# Side-chain replacements in a minibinder for Variovorax seryl-tRNA synthetase

The target is seryl-tRNA synthetase from Variovorax.

Target sequence: MPKQTRPATQENATGIVKALKENKEAAQAVEKAADELAVVHAVLDSELPKDSISPDANQAVERASQIEKQLTASSEKLKEVNESLERELSKGSP

Starting binder sequence: SAKKLLLLLLKSHIKSAGQGKLPQLAPAIDVLIQLIVIFAADDGDKKDVKELEQIIEEAKNDPKVKEAGEFAQKSFDFNKEKDINN

Predicted complex (target, then binder):
Amino acid sequence: MPKQTRPATQENATGIVKALKENKEAAQAVEKAADELAVVHAVLDSELPKDSISPDANQAVERASQIEKQLTASSEKLKEVNESLERELSKGSP
Amino acid sequence: SAKKLLLLLLKSHIKSAGQGKLPQLAPAIDVLIQLIVIFAADDGDKKDVKELEQIIEEAKNDPKVKEAGEFAQKSFDFNKEKDINN
């Protein structure tokens, strides 16, 4: 196969660029989702009378807060991976 | 209103999940649907449930977000059953 003459470095860099693009999109989407859940929590706290809110609604609001914190942590982890991938791309560039 | 915000954010999360992020966003989609179902039951307002059903149906028919729409359908069915059962 004549196309096997290309160096593995170019194929490796293409894979890293694709992974970086996908991970940047994931980090952005997860961070946006976390921020939106925090807004939901704040809005529900301000608009719902505490003495009329059902226990099921209270549990769901607390679950939303826990999910927000998990998504924030995941976004931070993805940003660390993105920084690592960018360092790998810099090694291939003079 | 909170209910309008929840429906808006559900649409946004479904769109984001269609970018290949469904495993990461599935818990957020589920809790948004849970909140919408709970609020509709508390107020007896069928308008928000109908809009939720429309959002899910549109997502199931859009190839870009079909998997997220199918997940949202399962989440909706589960949360309806949970509210009915004692």
């Amino acid at each position: 196969m004549p196309k096997q003459t290309r160096p593995a470095t170019q194929e490796n860099a293409t894979g890293i660029v694709k992974a970086l693009k996908e991970n940047k999109e994931a980090a952005q989407a997860v961070e946006k989702a976390a921020d939106e859940l925090a807004v939901v929590h704040a809005v529900l706290d301000s608009e719902l009378p505490k003495d009329s809110i059902s226990p099921d609604a209270n549990q769901a609001v607390e679950r939303a807060s826990q999910i927000e914190k998990q998504l924030t942590a995941s976004s931070e982890k993805l940003k660390e991976v993105n920084e690592s991938l960018e360092r790998e791309l810099s090694k291939g560039s003079p | 209103s909170a209910k309008k915000l929840l429906l808006l954010l559900l649409k946004s999360h479904i769109k984001s999940a269609g970018q290949g992020k469904l495993p990461q966003l599935a818990p957020a989609i589920d809790v948004l649907i849970q909140l919408i179902v709970i609020f509709a039951a508390d107020d007896g307002d069928k308008k928000d449930v109908k809009e939720l059903e429309q959002i899910i149906e549109e997502a199931k028919n859009d190839p870009k977000v079909k998997e997220a729409g199918e997940f949202a359908q399962k989440s909706f069915d589960f949360n309806k059953e949970k509210d009915i059962n004692n």

All structures and binding outcomes here are computed predictions, with no measurements behind them.

## The middle of helix 2 and the start of helix 1

The first design applies L5F+V31W+D83Y to the starting binder. Its Leu5 rests on target Val40 and Val43, its Val31 meets target Arg63, Ala64 and Ile67, and its Asp83, in helix 4, lies near the like-charged target Asp56. The predicted call is better, making this the best design so far. Trp31 keeps the valine's partners, adds target Leu37 and Val40, and hydrogen-bonds to the backbone of target Ala60. Tyr83 lies against target Asp56, while Phe5 touches only target Val40. Wider nonpolar contact or relief of charge repulsion could explain the gain, but this design cannot separate them.

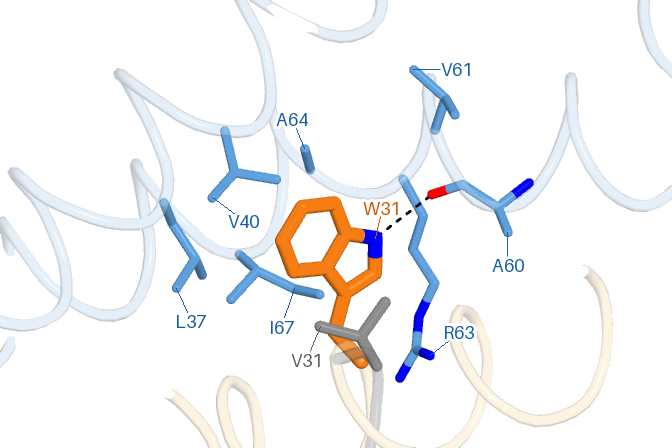
V31W near target Leu37, Val40, Ala60, Arg63 and Ile67, with the old side chain gray, the new one orange and target residues blue. Only one of the repeated predictions is pictured each time, with dashes for its possible hydrogen bonds; the text goes by what most predictions agree on, which may be fewer bonds.

W31R replaces that tryptophan, which spans the target from Leu37 and Val40 to Arg63, Ala64 and Ile67. The variant is predicted to engage the target far less strongly than the best design so far, and Trp31 stays. No reliable bound arrangement emerges, so new contacts cannot be assigned. A positive charge is probably ill suited to a mostly nonpolar site beside target Arg63.

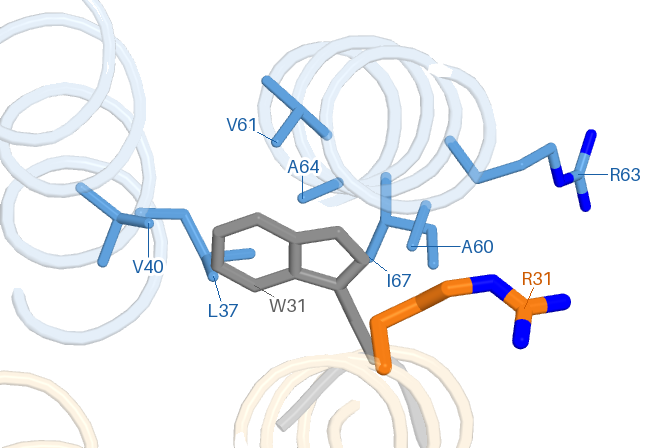
W31R among target Leu37, Val40, Arg63, Ala64 and Ile67.

D30R reverses the charge of binder Asp30, which forms a salt bridge with target Arg63. For predicted binding, the replacement is very harmful, and Asp30 is retained. Arg30 finds no stable partner, and binder Gln24, Leu25 and Trp31 lose contact with target Ser74, Val30 and Arg63, respectively. Turning an attraction into a repulsion likely unsettles this stretch of helix 2.

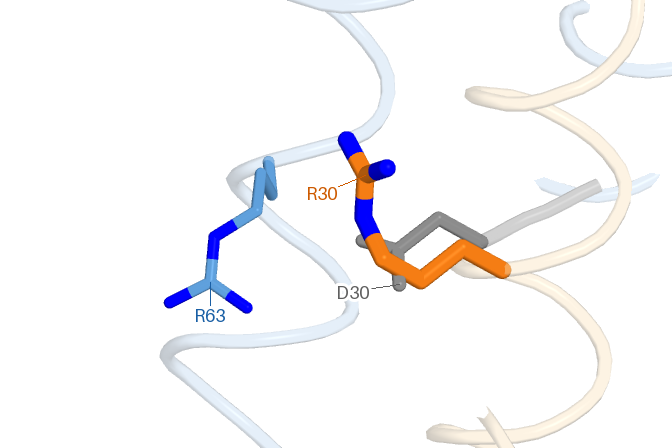
D30R beside target Arg63.

F5L restores the starting residue in place of binder Phe5, which touches target Val40. The computed call is better, and the replacement is carried forward. Leu5 also touches target Val40, as binder Leu9 now does, so the smaller side chain may let helix 1 settle more easily. The first design's gain therefore probably comes from V31W, D83Y or both.

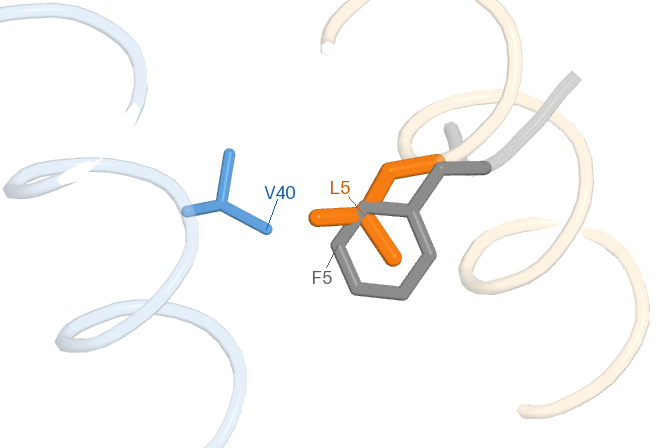
F5L beside target Val40.

A2L enlarges binder Ala2, which only grazes target Val43, Leu44 and Glu47. The variant is expected to engage the target about as strongly as the best design so far, and it is not kept. Leu2 reaches target Leu44, but binder Leu5 and Leu9 lose target Val40, and binder Leu35 loses target Val61. The gain and losses may cancel.

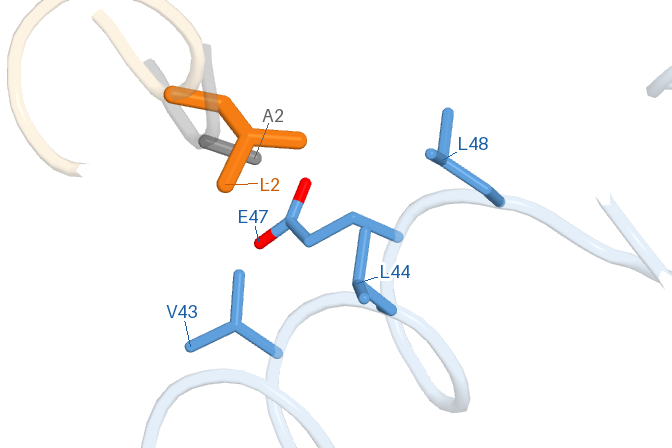
A2L near target Val43, Leu44, Glu47 and Leu48.

## Around the junction of helices 1 and 2

A28G removes the methyl group of binder Ala28, a helix 2 residue that sits against target Leu37. For modelled binding, the replacement is inconsequential, and Ala28 stays. Gly28 only brushes target Leu37 and Ile67, while binder Leu32 picks up target Leu37 and binder Gln34 leans on target Arg63. Neighboring side chains appear to compensate for the small loss.

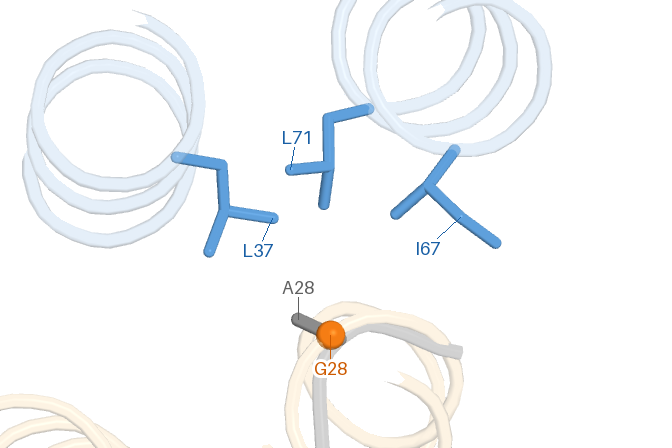
A28G near target Leu37, Ile67 and Leu71.

K21V replaces binder Lys21, which lies along target Glu25, Ala26 and Ala29 at the start of helix 2. The predicted call is better, and Val21 joins the best design so far. The valine contacts target Ala26 and Val30. In helix 1, binder Leu6 gains target Val40 and binder Ser12 hydrogen-bonds to target Glu36, although in helix 2 Leu35 loses target Val61. A compact nonpolar side chain plausibly suits the alanine and valine surface better than a long charged one, even with a glutamate nearby.

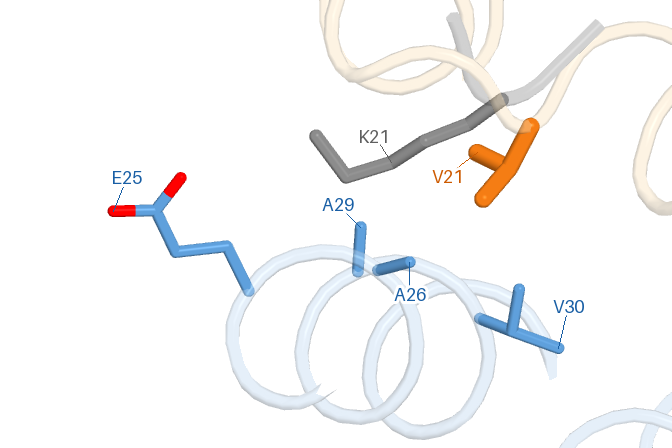
K21V near target Glu25, Ala26, Ala29 and Val30.

Q19M alters the end of helix 1, where binder Gln19 makes only glancing contact with target Glu25, Ala26 and Ala29. The variant is predicted to bind about as strongly as the best design so far, so Gln19 remains. Met19 rests on target Glu25, a charged partner that probably offers a nonpolar side chain little benefit.

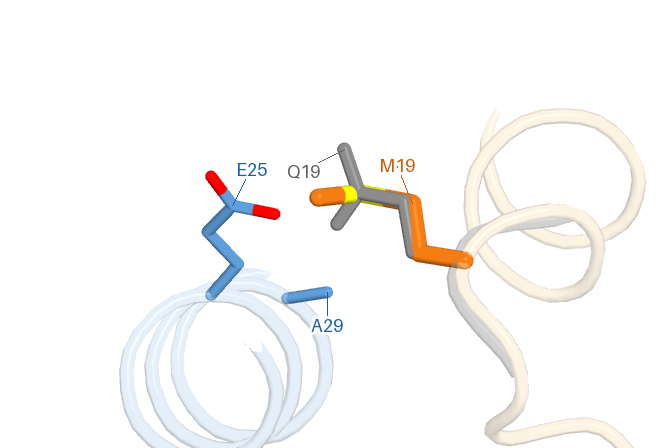
Q19M near target Glu25 and Ala29.

## The ends of helix 2 and the face of helix 1

F39W enlarges binder Phe39, whose ring sits against target Leu44, Leu48 and Ala57 late in helix 2. For predicted binding, the replacement is very harmful, and it is dropped. Trp39 keeps both target leucines but loses Ala57, while binder Leu35 shifts from target Ala60 to Leu44 and Val61. The larger ring seems not to fit without disturbing the surrounding packing.

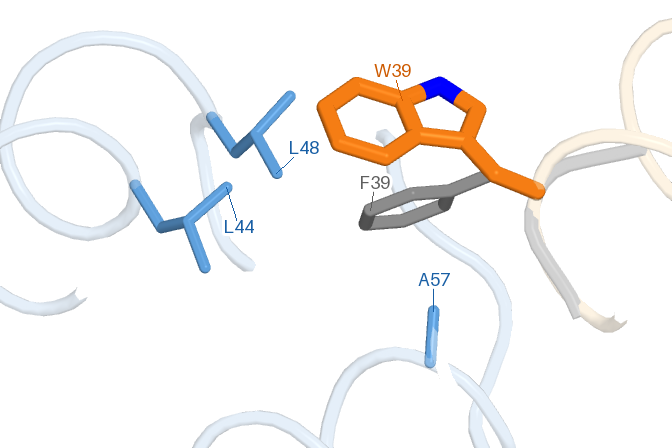
F39W among target Leu44, Leu48 and Ala57.

L9Y+P27L changes both helices. Binder Leu9 contacts target Glu36 and Val40, while binder Pro27 is just within reach of target Ile67 and Gln70. The computed call is far worse, and neither replacement is kept. Tyr9 and Leu27 have much the same contacts as their predecessors, but binder Val21 loses target Ala26 and Val30, and the hydrogen bond to target Glu36 passes from binder Ser12 to His13. Binder Leu22 and Gln24 gain target Ala26 and Leu71, respectively. Either added bulk or loss of the proline's backbone constraint could shift the helices, and their effects are not separated.

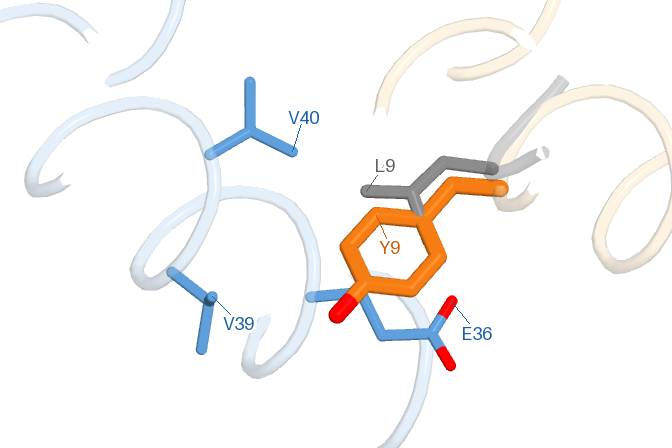
L9Y near target Glu36, Val39 and Val40.

D42R replaces binder Asp42, which hydrogen-bonds to Ser54 in a target loop. The variant is predicted to engage the target far less strongly than the best design so far, and Asp42 stays. Arg42 merely skims target Ser52 and Ile53, and binder Phe39 loses target Ala57. The long, positive side chain apparently cannot reproduce the short polar link that steadies this end of the helix.

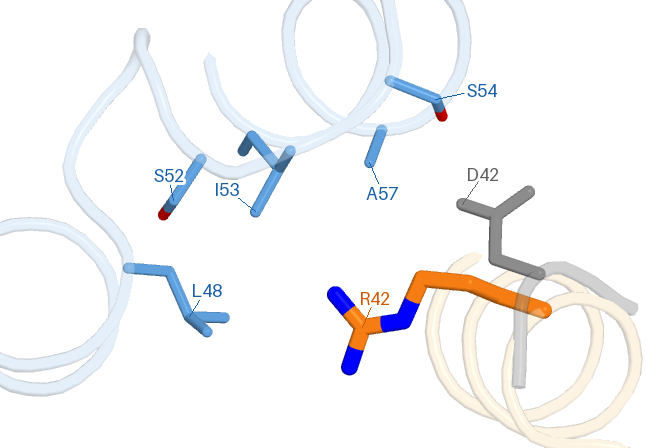
D42R near target Ser52, Ile53, Ser54 and Ala57.

F39K puts lysine where binder Phe39 meets target Leu44, Leu48 and Ala57. For computed binding, the replacement is very harmful, so the phenylalanine is retained. Lys39 keeps only a faint contact with target Leu48, and binder Leu6 loses target Val40. Together with F39W, this suggests that the site needs both nonpolar character and a size near that of phenylalanine.

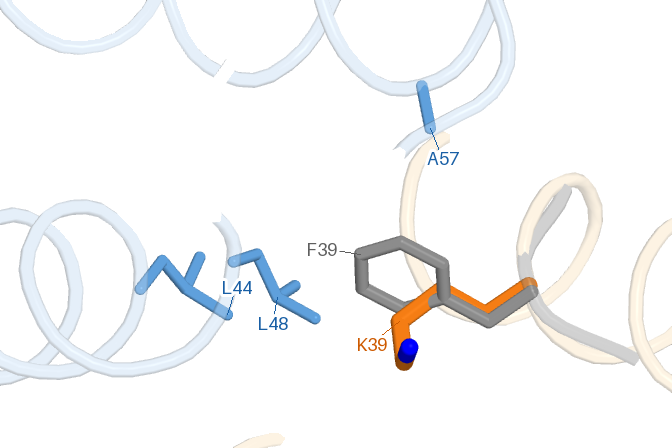
F39K among target Leu44, Leu48 and Ala57.

The next design is L5S+Q24F+D42N. Beforehand, binder Leu5 covers target Val40 and Val43, binder Gln24 touches target Val30 and Ser74, and binder Asp42 hydrogen-bonds to target Ser54. The predicted call is far worse, and all three are set aside. Ser5 hardly reaches target Val40, which binder Leu6 also loses. Phe24 keeps the glutamine's partners and adds target Leu78, and Asn42 preserves the hydrogen bond. Lost packing on helix 1 is the most visible explanation, but the new ring or the missing charge may also contribute.

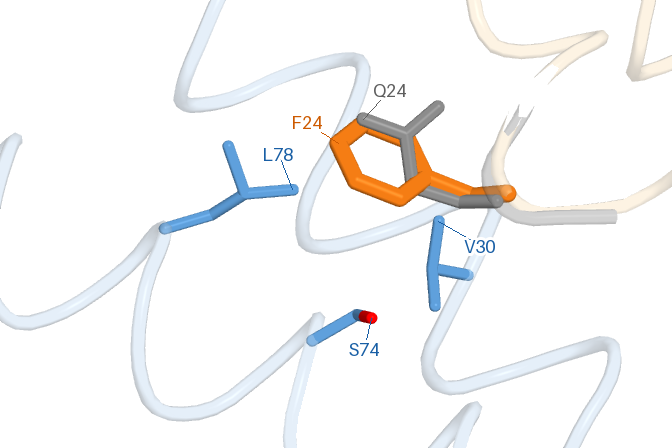
Q24F near target Val30, Ser74 and Leu78.

L9T+S16L redistributes bulk along helix 1, where binder Leu9 contacts target Glu36 and Val40 and binder Ser16 scarcely reaches target Ala29. The variant is predicted to engage the target more strongly than the best design so far, and takes its place. Thr9 keeps target Val40, and Leu16 spreads across target Ala29, Lys32 and Ala33. Binder His13 gains a hydrogen bond to target Glu36, and binder Gln19 and Leu32 gain target Ala29 and Leu37, respectively, though binder Leu6 loses target Val40. Leucine may fill space above the small target alanines, but neither replacement is tested alone.

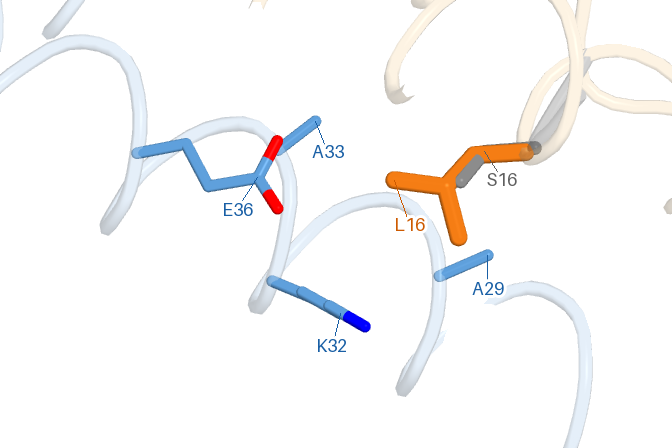
S16L near target Ala29, Lys32, Ala33 and Glu36.

## The center of the interface and the binder's N terminus

W31V returns binder position 31 to valine. Trp31 at this stage touches target Leu37, Val40, Leu44, Arg63, Ala64 and Ile67, and hydrogen-bonds to the backbone of target Ala60. For predicted binding, the replacement is inconsequential, and Trp31 stays. Val31 holds only target Arg63, Ala64 and Ile67, while binder Thr9 and Pro27 gain target Glu36 and Ile67, respectively. A small nonpolar residue thus seems sufficient at a site that tolerates arginine poorly. This hints that D83Y matters in the first design, although the surrounding sequence now differs.

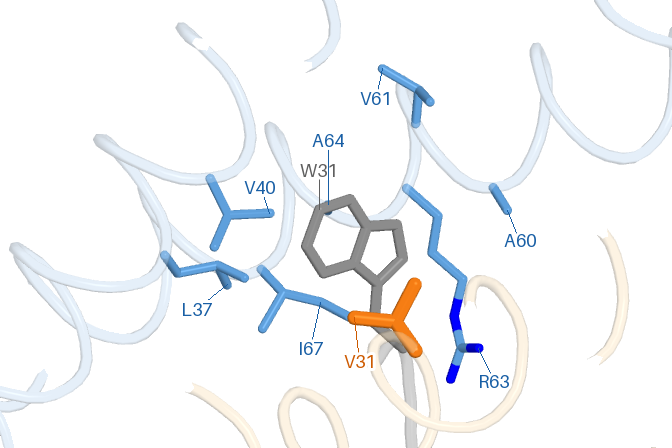
W31V among target Leu37, Val40, Ala60, Arg63, Ala64 and Ile67.

A2M lengthens binder Ala2, which now makes a backbone hydrogen bond with target Glu47. The modelled call is no real difference, and Ala2 remains. Met2 lies against target Val43, Leu44 and Leu48, and the hydrogen bond is no longer seen. As with A2L, extra nonpolar contact at this edge appears to bring no net benefit.

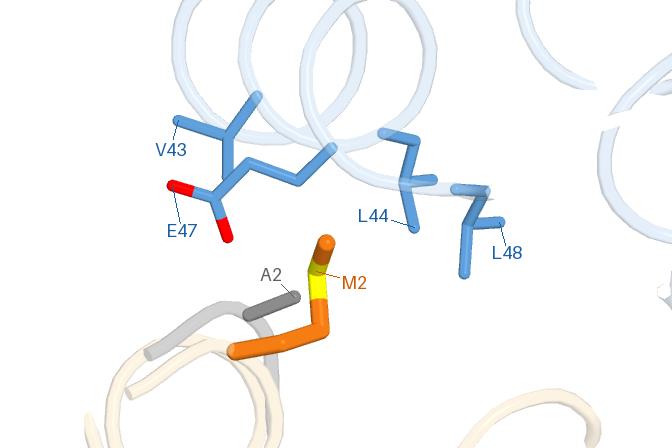
A2M near target Val43, Leu44, Glu47 and Leu48.

## The whole interface

The best design overall carries L9T+S16L+K21V+V31W+D83Y relative to the start. It is predicted to bind far better than the starting binder, and its interface is modelled with confidence.

Final binder sequence: SAKKLLLLTLKSHIKLAGQGVLPQLAPAIDWLIQLIVIFAADDGDKKDVKELEQIIEEAKNDPKVKEAGEFAQKSFDFNKEKYINN

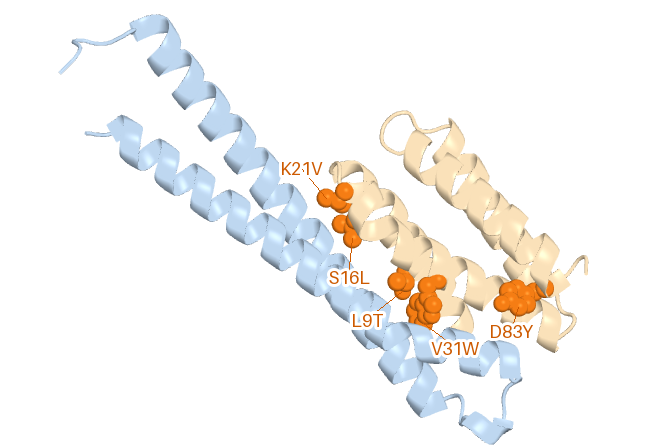
The final complex, with the target pale blue, the binder pale orange and side chains that differ from the start as orange spheres.

The predictions favor a binder that lays a fitted nonpolar face along the target's helices. Binder position 39, against target Leu44, Leu48 and Ala57, strongly prefers phenylalanine to tryptophan or lysine. Binder position 5 prefers leucine to phenylalanine, position 21 prefers valine to lysine, and position 31 accepts tryptophan or valine but not arginine. Binder Leu16 and Thr9 are favored as a pair.

Short acidic residues are favored over arginine at two polar contacts, where binder Asp30 pairs with target Arg63 and binder Asp42 with target Ser54. An uncharged residue at binder position 83, beside target Asp56, may also help, though it is never isolated. The replacements tried at binder positions 2, 19 and 28 make little difference. The predictions argue against reversing the charge of binder Asp30 or Asp42, placing positive charge in the nonpolar sites at 31 and 39, and using the combinations L9Y+P27L or L5S+Q24F+D42N.